# Fitting a minibinder to a charged, helical surface

The site on this tetratricopeptide repeat-containing protein from Alicyclobacillus macrosporangiidus poses a mixed chemical problem. Its helices display many arginines and lysines, interspersed with tryptophans, methionines and a few acids. A binder has to accommodate those charges while covering the nonpolar surface between them.

All structures and binding effects described here are computed estimates that have not been tested at the bench.

Target sequence: MAKAYLNKGLSKRANEILDQITAPAGVNDAMELALLYKRAGDMQKAHNVFASNYDVLMNDPNPTRQAWCWMDLANTLIWLRAPDSDIRRAFEKAIELLPSEPRFKDVYARWQGRAQRNNRKT

Starting binder, 72 residues: MTSLQRFEAAYRRAIAAGDEESFRAAIAEMRAFRAADDDISLESQRIVDERVLVIEDKLDELGLDELLEEMR

Folding the sequences together gives this model.
């Protein structure tokens, strides 16, 4: 239902429908819900999906899928201007779980460089 | 052209040109991507997230702080 409204560009209506979802059924449903909130422009609600489903997402027995959950969380936290320690932890978890994925290390290094420049400006 | 393809084209132009106008166009396409009625996958969103970090890094290098704040 909500996906159809987003596909029609009705993000406010989609957000209202998404708010009615209280318990996604599993990892894929939780990740899709977070994606839909992100598309609707509500990064805080996207983050709340990660927080509300943390045990299911971050204990996923599939290490590739769990690694991408940590990476998606890191990107959400960056958007929200969350503390650097939270962002770093999420990147480090993704890299630990799937060290063969070069995109994690590349994005992490870029974020680190930017974070270090911002710290020097204080 | 899909919203992802439009964003990636604008992104490539911005990286190549390196000027404020081209980065504004890329940011506009990023916003259009997020509002699009395309069937957007997790992978497409991950690609955009990665490129947004590159854009932010380049805006910081160029001192375009107002444009960087507009990306919120």
């Amino acid at each position: 239902m909500a996906k159809a409204y987003l596909n029609k560009g009705l993000s406010k209506r989609a957000n209202e429908i998404l708010d009615q979802i209280t318990a996604p059924a599993g990892v894929n449903d939780a990740m899709e819900l977070a994606l839909l909130y992100k598309r609707a422009g509500d990064m805080q609600k996207a983050h709340n999906v990660f927080a509300s489903n943390y045990d299911v997402l971050m204990n996923d027995p599939n290490p590739t899928r769990q690694a991408w959950c940590w990476m998606d969380l890191a990107n959400t936290l960056i958007w929200l201007r969350a503390p650097d320690s939270d962002i770093r932890r999420a990147f480090e978890k993704a890299i630990e779980l799937l060290p063969s994925e070069p995109r994690f290390k590349d994005v992490y290094a870029r974020w680190q460089g930017r974070a270090q420049r911002n710290n020097r400006k204080t | 052209m899909t919203s992802l393809q439009r964003f990636e084209a604008a992104y490539r132009r911005a990286i190549a040109a390196g000027d404020e106008e081209s980065f504004r166009a890329a940011i506009a396409e990023m916003r259009a991507f997020r509002a699009a009625d395309d069937d957007i996958s997790l992978e497409s969103q991950r690609i955009v997230d990665e490129r947004v970090l590159v854009i932010e890094d380049k805006l910081d290098e160029l001192g375009l702080d107002e444009l960087l704040e507009e990306m919120r």

Each mutant is built on the best design so far, called the reference, and compared with it. Swapped residues always belong to the binder.

## Around target Arg39 and along binder helix 3

The first mutant changes phenylalanine 33 to tyrosine in helix 2 and alanine 36 to serine in the following loop. Phe33 has no steady partner, while Ala36 makes a backbone hydrogen bond to target Arg39.

The pair is predicted to be advantageous and becomes the reference. Both new side chains hydrogen-bond to Arg39, and Tyr33 adds packing and a backbone bond. Surrounding this arginine probably helps, though neither swap can take sole credit.

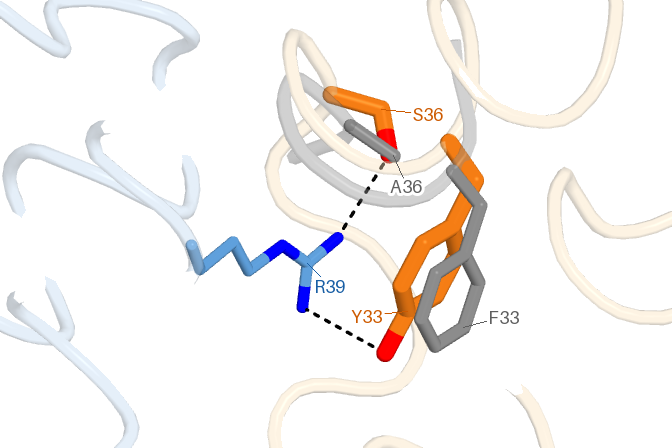
Phenylalanine 33 to tyrosine and alanine 36 to serine beside target Arg39, with old side chains gray, new ones orange and target residues blue. Each close-up shows one of several predicted models, with close polar atoms joined by dashes; the description keeps to bonds found in a majority of the models.

Next come tyrosine 33 to aspartate and, in helix 3, valine 54 to tyrosine and aspartate 57 to tryptophan. Tyr33 holds target Arg39, Val54 rests on target Arg110, and Asp57 forms salt bridges with target Arg110 and Arg117.

This mutant ranks lower. Asp33 pairs with Arg39 and both new rings reach target Val107, but the salt bridges at 57 vanish, as do some loop bonds to Arg39. Those losses may outweigh the added packing.

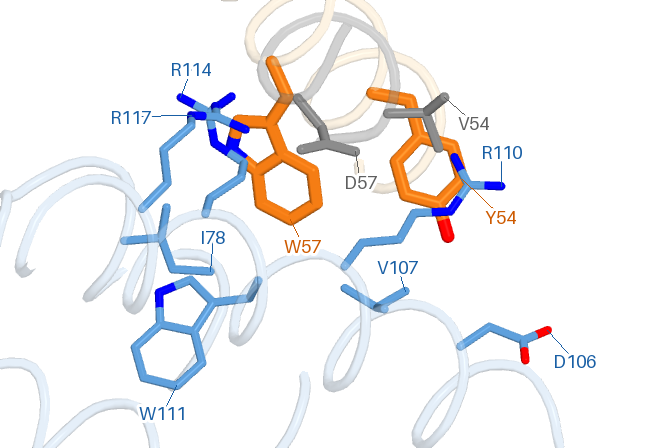
Valine 54 to tyrosine and aspartate 57 to tryptophan near target Val107, Arg110, Trp111 and Arg117.

Aspartate 38 to leucine alters a loop residue with a backbone hydrogen bond to target Arg39. The swap is expected to reduce affinity. Leu38 only grazes the arginine, suggesting that aspartate helps position the loop for bonding.

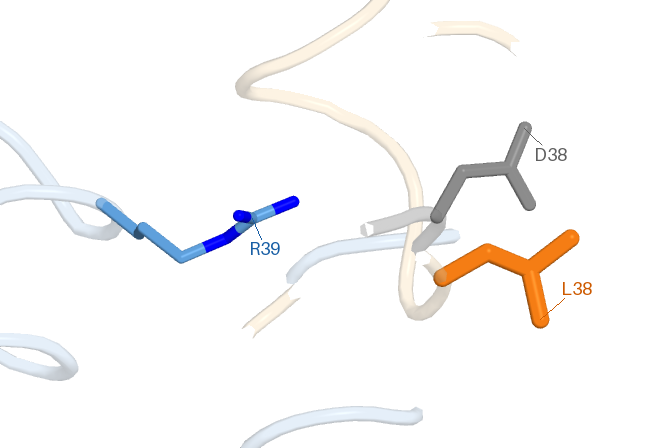
Aspartate 38 to leucine beside target Arg39.

Arginine 46 to asparagine replaces a helix 3 residue that lies against target Trp68 and pairs with target Asp72. It is predicted to be severely damaging. Asn46 still touches Trp68 and hydrogen-bonds to target Asn75, but a short, neutral amide apparently cannot make up for the salt bridge.

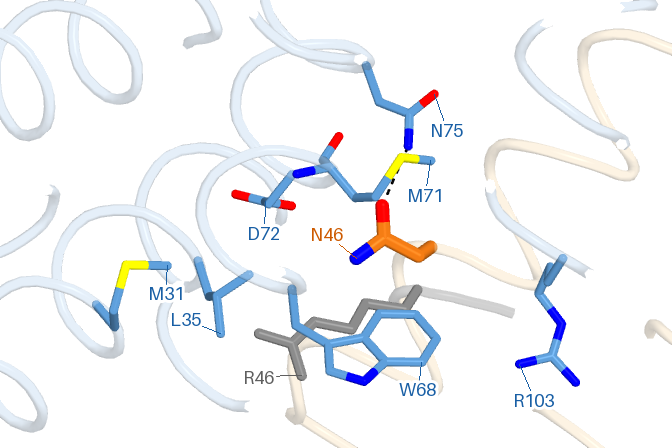
Arginine 46 to asparagine among target Trp68, Met71, Asp72 and Asn75.

In the loop, isoleucine 40 to aspartate changes a side chain resting on target Lys3. The predicted effect is neutral, so the reference stands. Asp40 gains a salt bridge with Lys3, perhaps worth little more than the interactions with water it replaces.

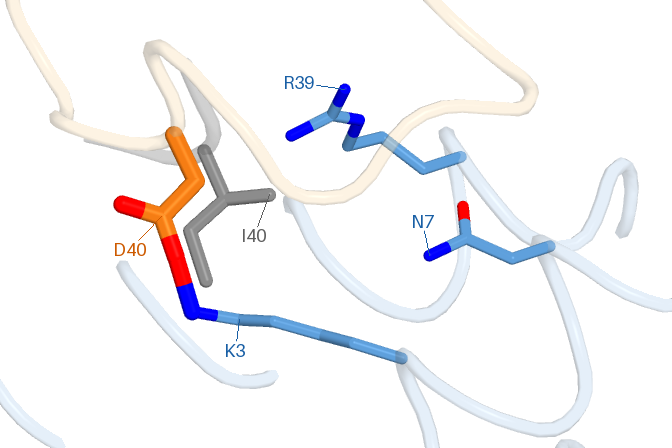
Isoleucine 40 to aspartate near target Lys3, Asn7 and Arg39.

Tyrosine 33 to tryptophan revisits a residue that both packs against and hydrogen-bonds to target Arg39. This swap is expected to enhance affinity and is carried forward. Trp33 keeps the packing and backbone bond, although the side-chain bonds from 33 and 36 disappear. A broader ring may better suit arginine's flat, charged group.

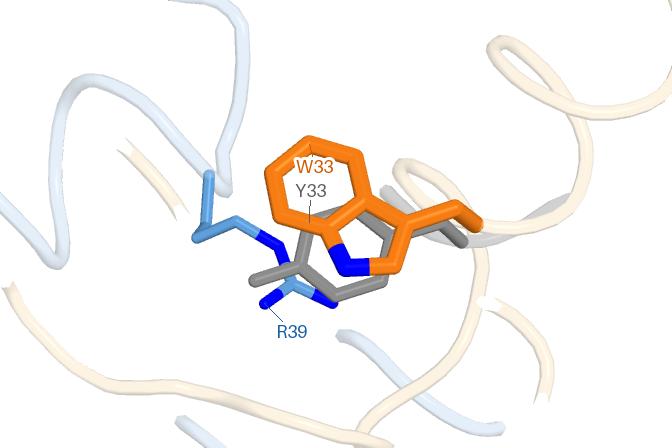
Tyrosine 33 to tryptophan against target Arg39.

## The binder loop and the flank by target Trp79

One mutant combines isoleucine 40 to phenylalanine with glutamate 56 to arginine. Ile40 touches target Lys3, and Glu56, in helix 3, now pairs with target Arg114.

The combination is predicted to be deleterious. Phe40 extends to target Leu6, Leu36 and Arg39, while Arg56 lies on target Trp79 instead of Arg114. Either loop bulk or added positive charge could be responsible.

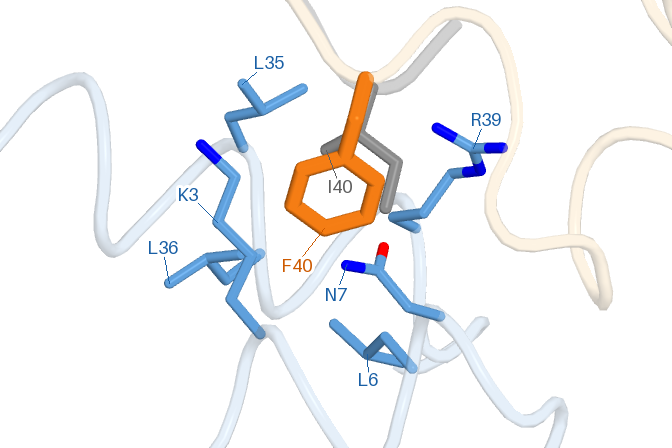
Isoleucine 40 to phenylalanine among target Lys3, Leu6, Leu36 and Arg39.

Valine 52 to asparagine and glutamate 56 to glutamine alter helix 3 contacts with target Trp79 and Arg114, respectively. They are predicted to be tolerated, without gain, and are not kept. Asn52 stays on Trp79, and Gln56 hydrogen-bonds to Arg114, hinting that the salt bridge is dispensable.

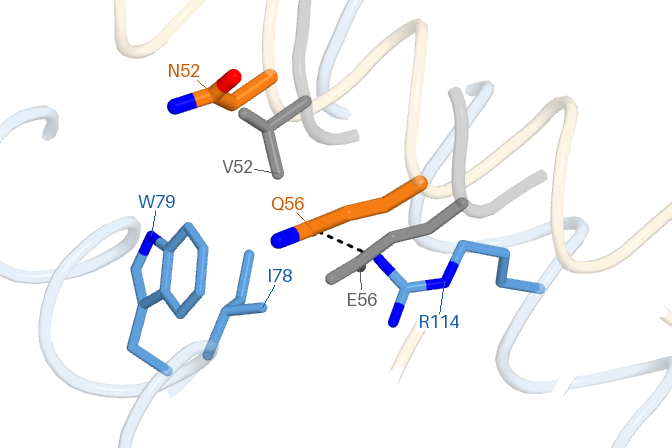
Valine 52 to asparagine and glutamate 56 to glutamine near target Trp79 and Arg114.

Aspartate 37 to asparagine accompanies glutamate 56 to tyrosine. The loop's Asp37 touches target Asn7, while Glu56 pairs with target Arg114. This mutant ranks about level with the reference, which stays. Asn37 retains its contact, and Tyr56 packs against target Trp79 and Arg114, possibly offsetting the lost charge pair.

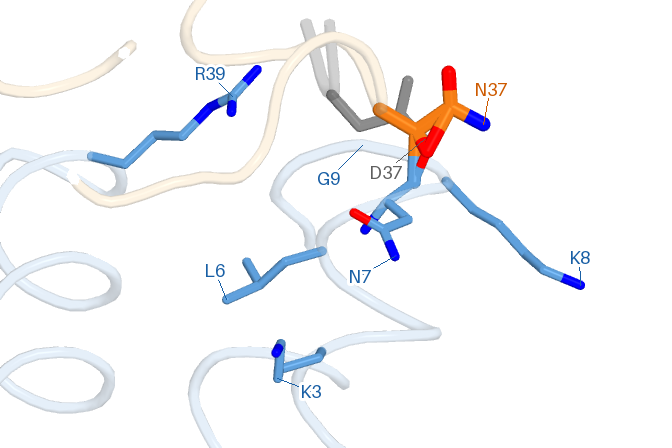
Aspartate 37 to asparagine near target Asn7 and Arg39.

Methionine 30 to arginine changes a helix 2 residue with no steady contact in the reference. It is predicted to be neutral and is set aside. Arg30 reaches target Trp79 as binder Asp49 and Val52 lose touch with that ring, which may be an even trade.

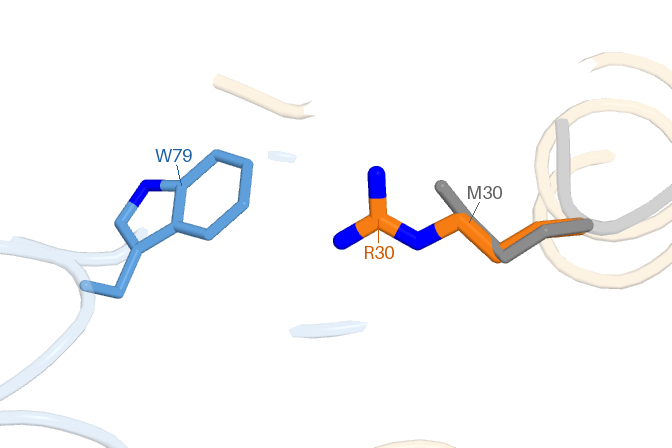
Methionine 30 to arginine beside target Trp79.

## Binder helix 3, from target Trp68 to Lys121

Arginine 46 to histidine returns to the partner of target Trp68 and Asp72. The mutant ranks far lower. His46 touches both and hydrogen-bonds to Asp72, but forms no salt bridge. Like asparagine, histidine is shorter and largely uncharged, so both results point to a need for reach and positive charge.

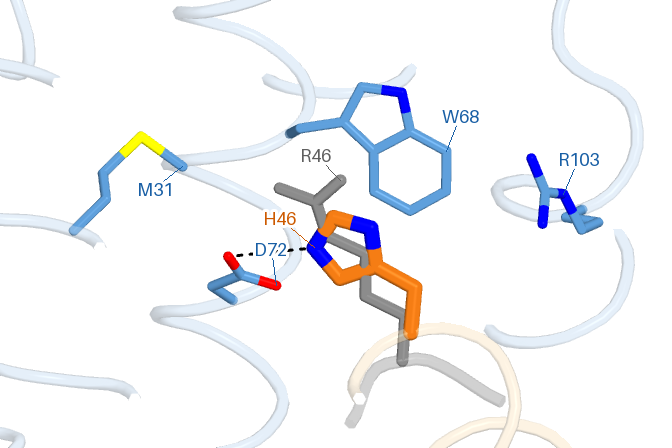
Arginine 46 to histidine beside target Trp68 and Asp72.

Aspartate 60 to asparagine neutralizes a residue paired with target Arg117 and Lys121. Predicted affinity is essentially unchanged, and the reference remains. Asn60 hardly reaches either partner, so these probably exposed salt bridges seem to contribute little.

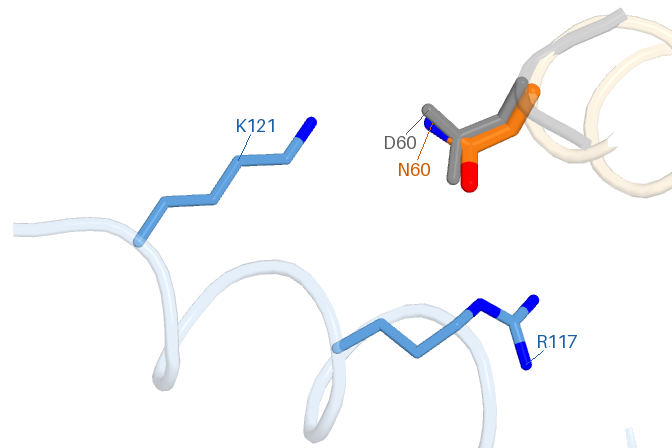
Aspartate 60 to asparagine near target Arg117 and Lys121.

Isoleucine 47 to methionine replaces a side chain that just brushes target Arg103. The swap is predicted to be neutral and is not retained. Met47 makes similarly faint contact, which likely explains the result.

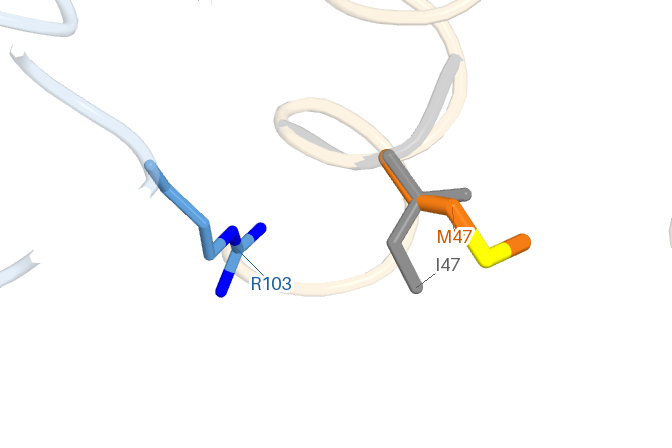
Isoleucine 47 to methionine near target Arg103.

Another mutant joins methionine 30 to arginine, glutamate 50 to methionine and glutamate 61 to lysine. Of the old residues, only Glu50 has steady contacts, pairing with target Arg103 and touching target Val107.

The set is predicted to be beneficial, and all three swaps enter the reference. Met50 nestles among target Trp68, Met71, Arg103, Phe104 and Val107. Arg30 skims target Trp79, while Lys61 lies against target Arg117 despite their like charges. Filling the largely nonpolar pocket is a plausible explanation, especially as Arg30 alone makes no difference, but no mutant isolates Met50.

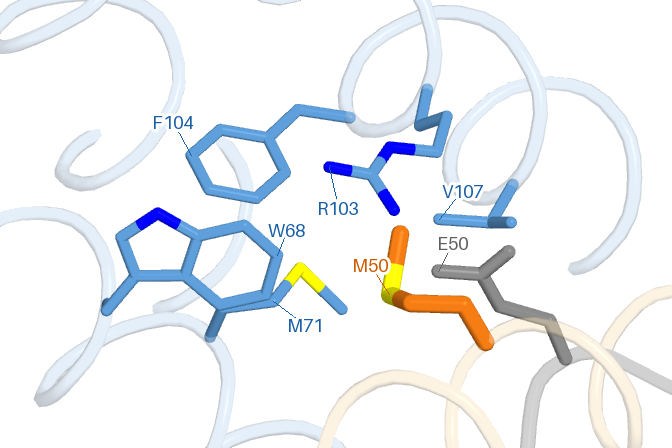
Glutamate 50 to methionine among target Trp68, Met71, Arg103, Phe104 and Val107.

Aspartate 57 to isoleucine puts a nonpolar group in place of the acid paired with target Arg110 and Arg117. It is expected to reduce affinity sharply. The modeled complex is too uncertain for its contacts to be read. Together with the earlier mutant containing Trp57, the result suggests that negative charge matters here.

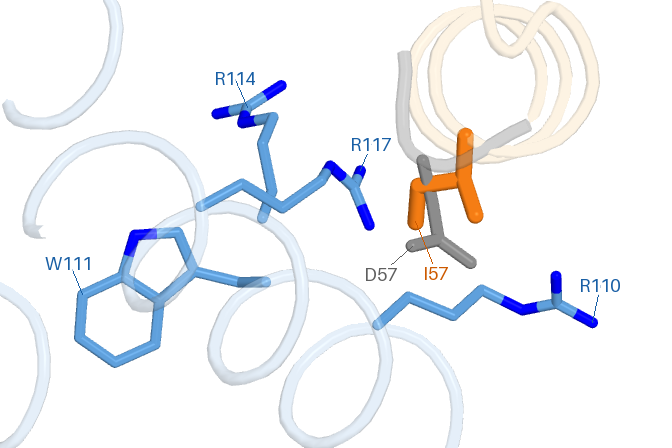
Aspartate 57 to isoleucine near target Arg110, Arg114 and Arg117.

Glutamate 56 to alanine shortens the side chain paired with target Arg114. This mutant ranks higher and becomes the reference. Ala56 makes little contact, while binder Val52 and Met71 settle against target Trp79. A small residue may let its neighbors approach, consistent with the lack of gain in mutants carrying arginine, glutamine or tyrosine here, although each of those has a second swap.

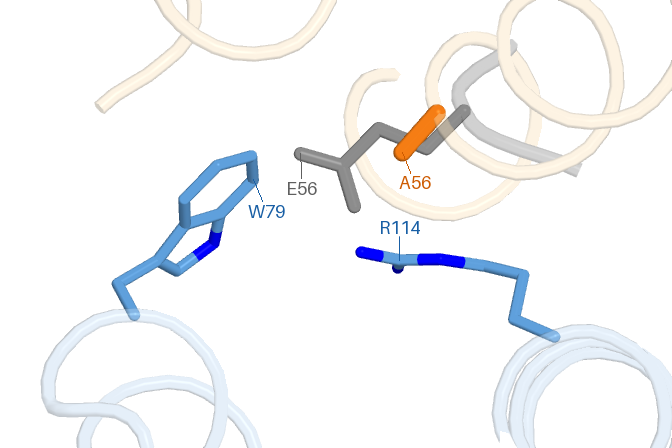
Glutamate 56 to alanine near target Trp79 and Arg114.

## The whole interface

The best design carries Arg30, Trp33, Ser36, Met50, Ala56 and Lys61. It ranks far higher than the start, and its interface is predicted with confidence.

Final sequence: MTSLQRFEAAYRRAIAAGDEESFRAAIAERRAWRASDDDISLESQRIVDMRVLVIADKLDKLGLDELLEEMR

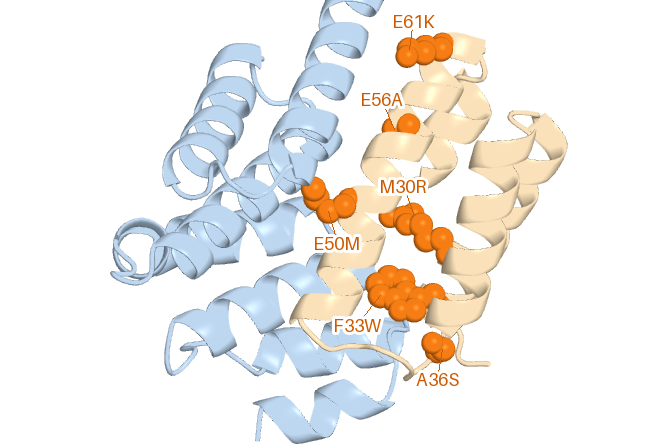
The final complex, with the target pale blue, the binder pale orange and side chains that differ from the start as orange spheres.

The predictions favor two charged anchors on binder helix 3: arginine at 46 for target Asp72, and aspartate at 57 for target Arg110 and Arg117. Around target Arg39, they favor a broad aromatic ring at binder position 33 and a hydrogen-bonding loop that retains Asp38. They also prefer a small residue at 56 and, less certainly, a flexible nonpolar one at 50.

The swaps to avoid are short, neutral residues at 46 and hydrophobic ones at 38 or 57. Salt bridges are best judged individually, since adding one at 40 or removing those at 60 leaves predicted affinity about the same.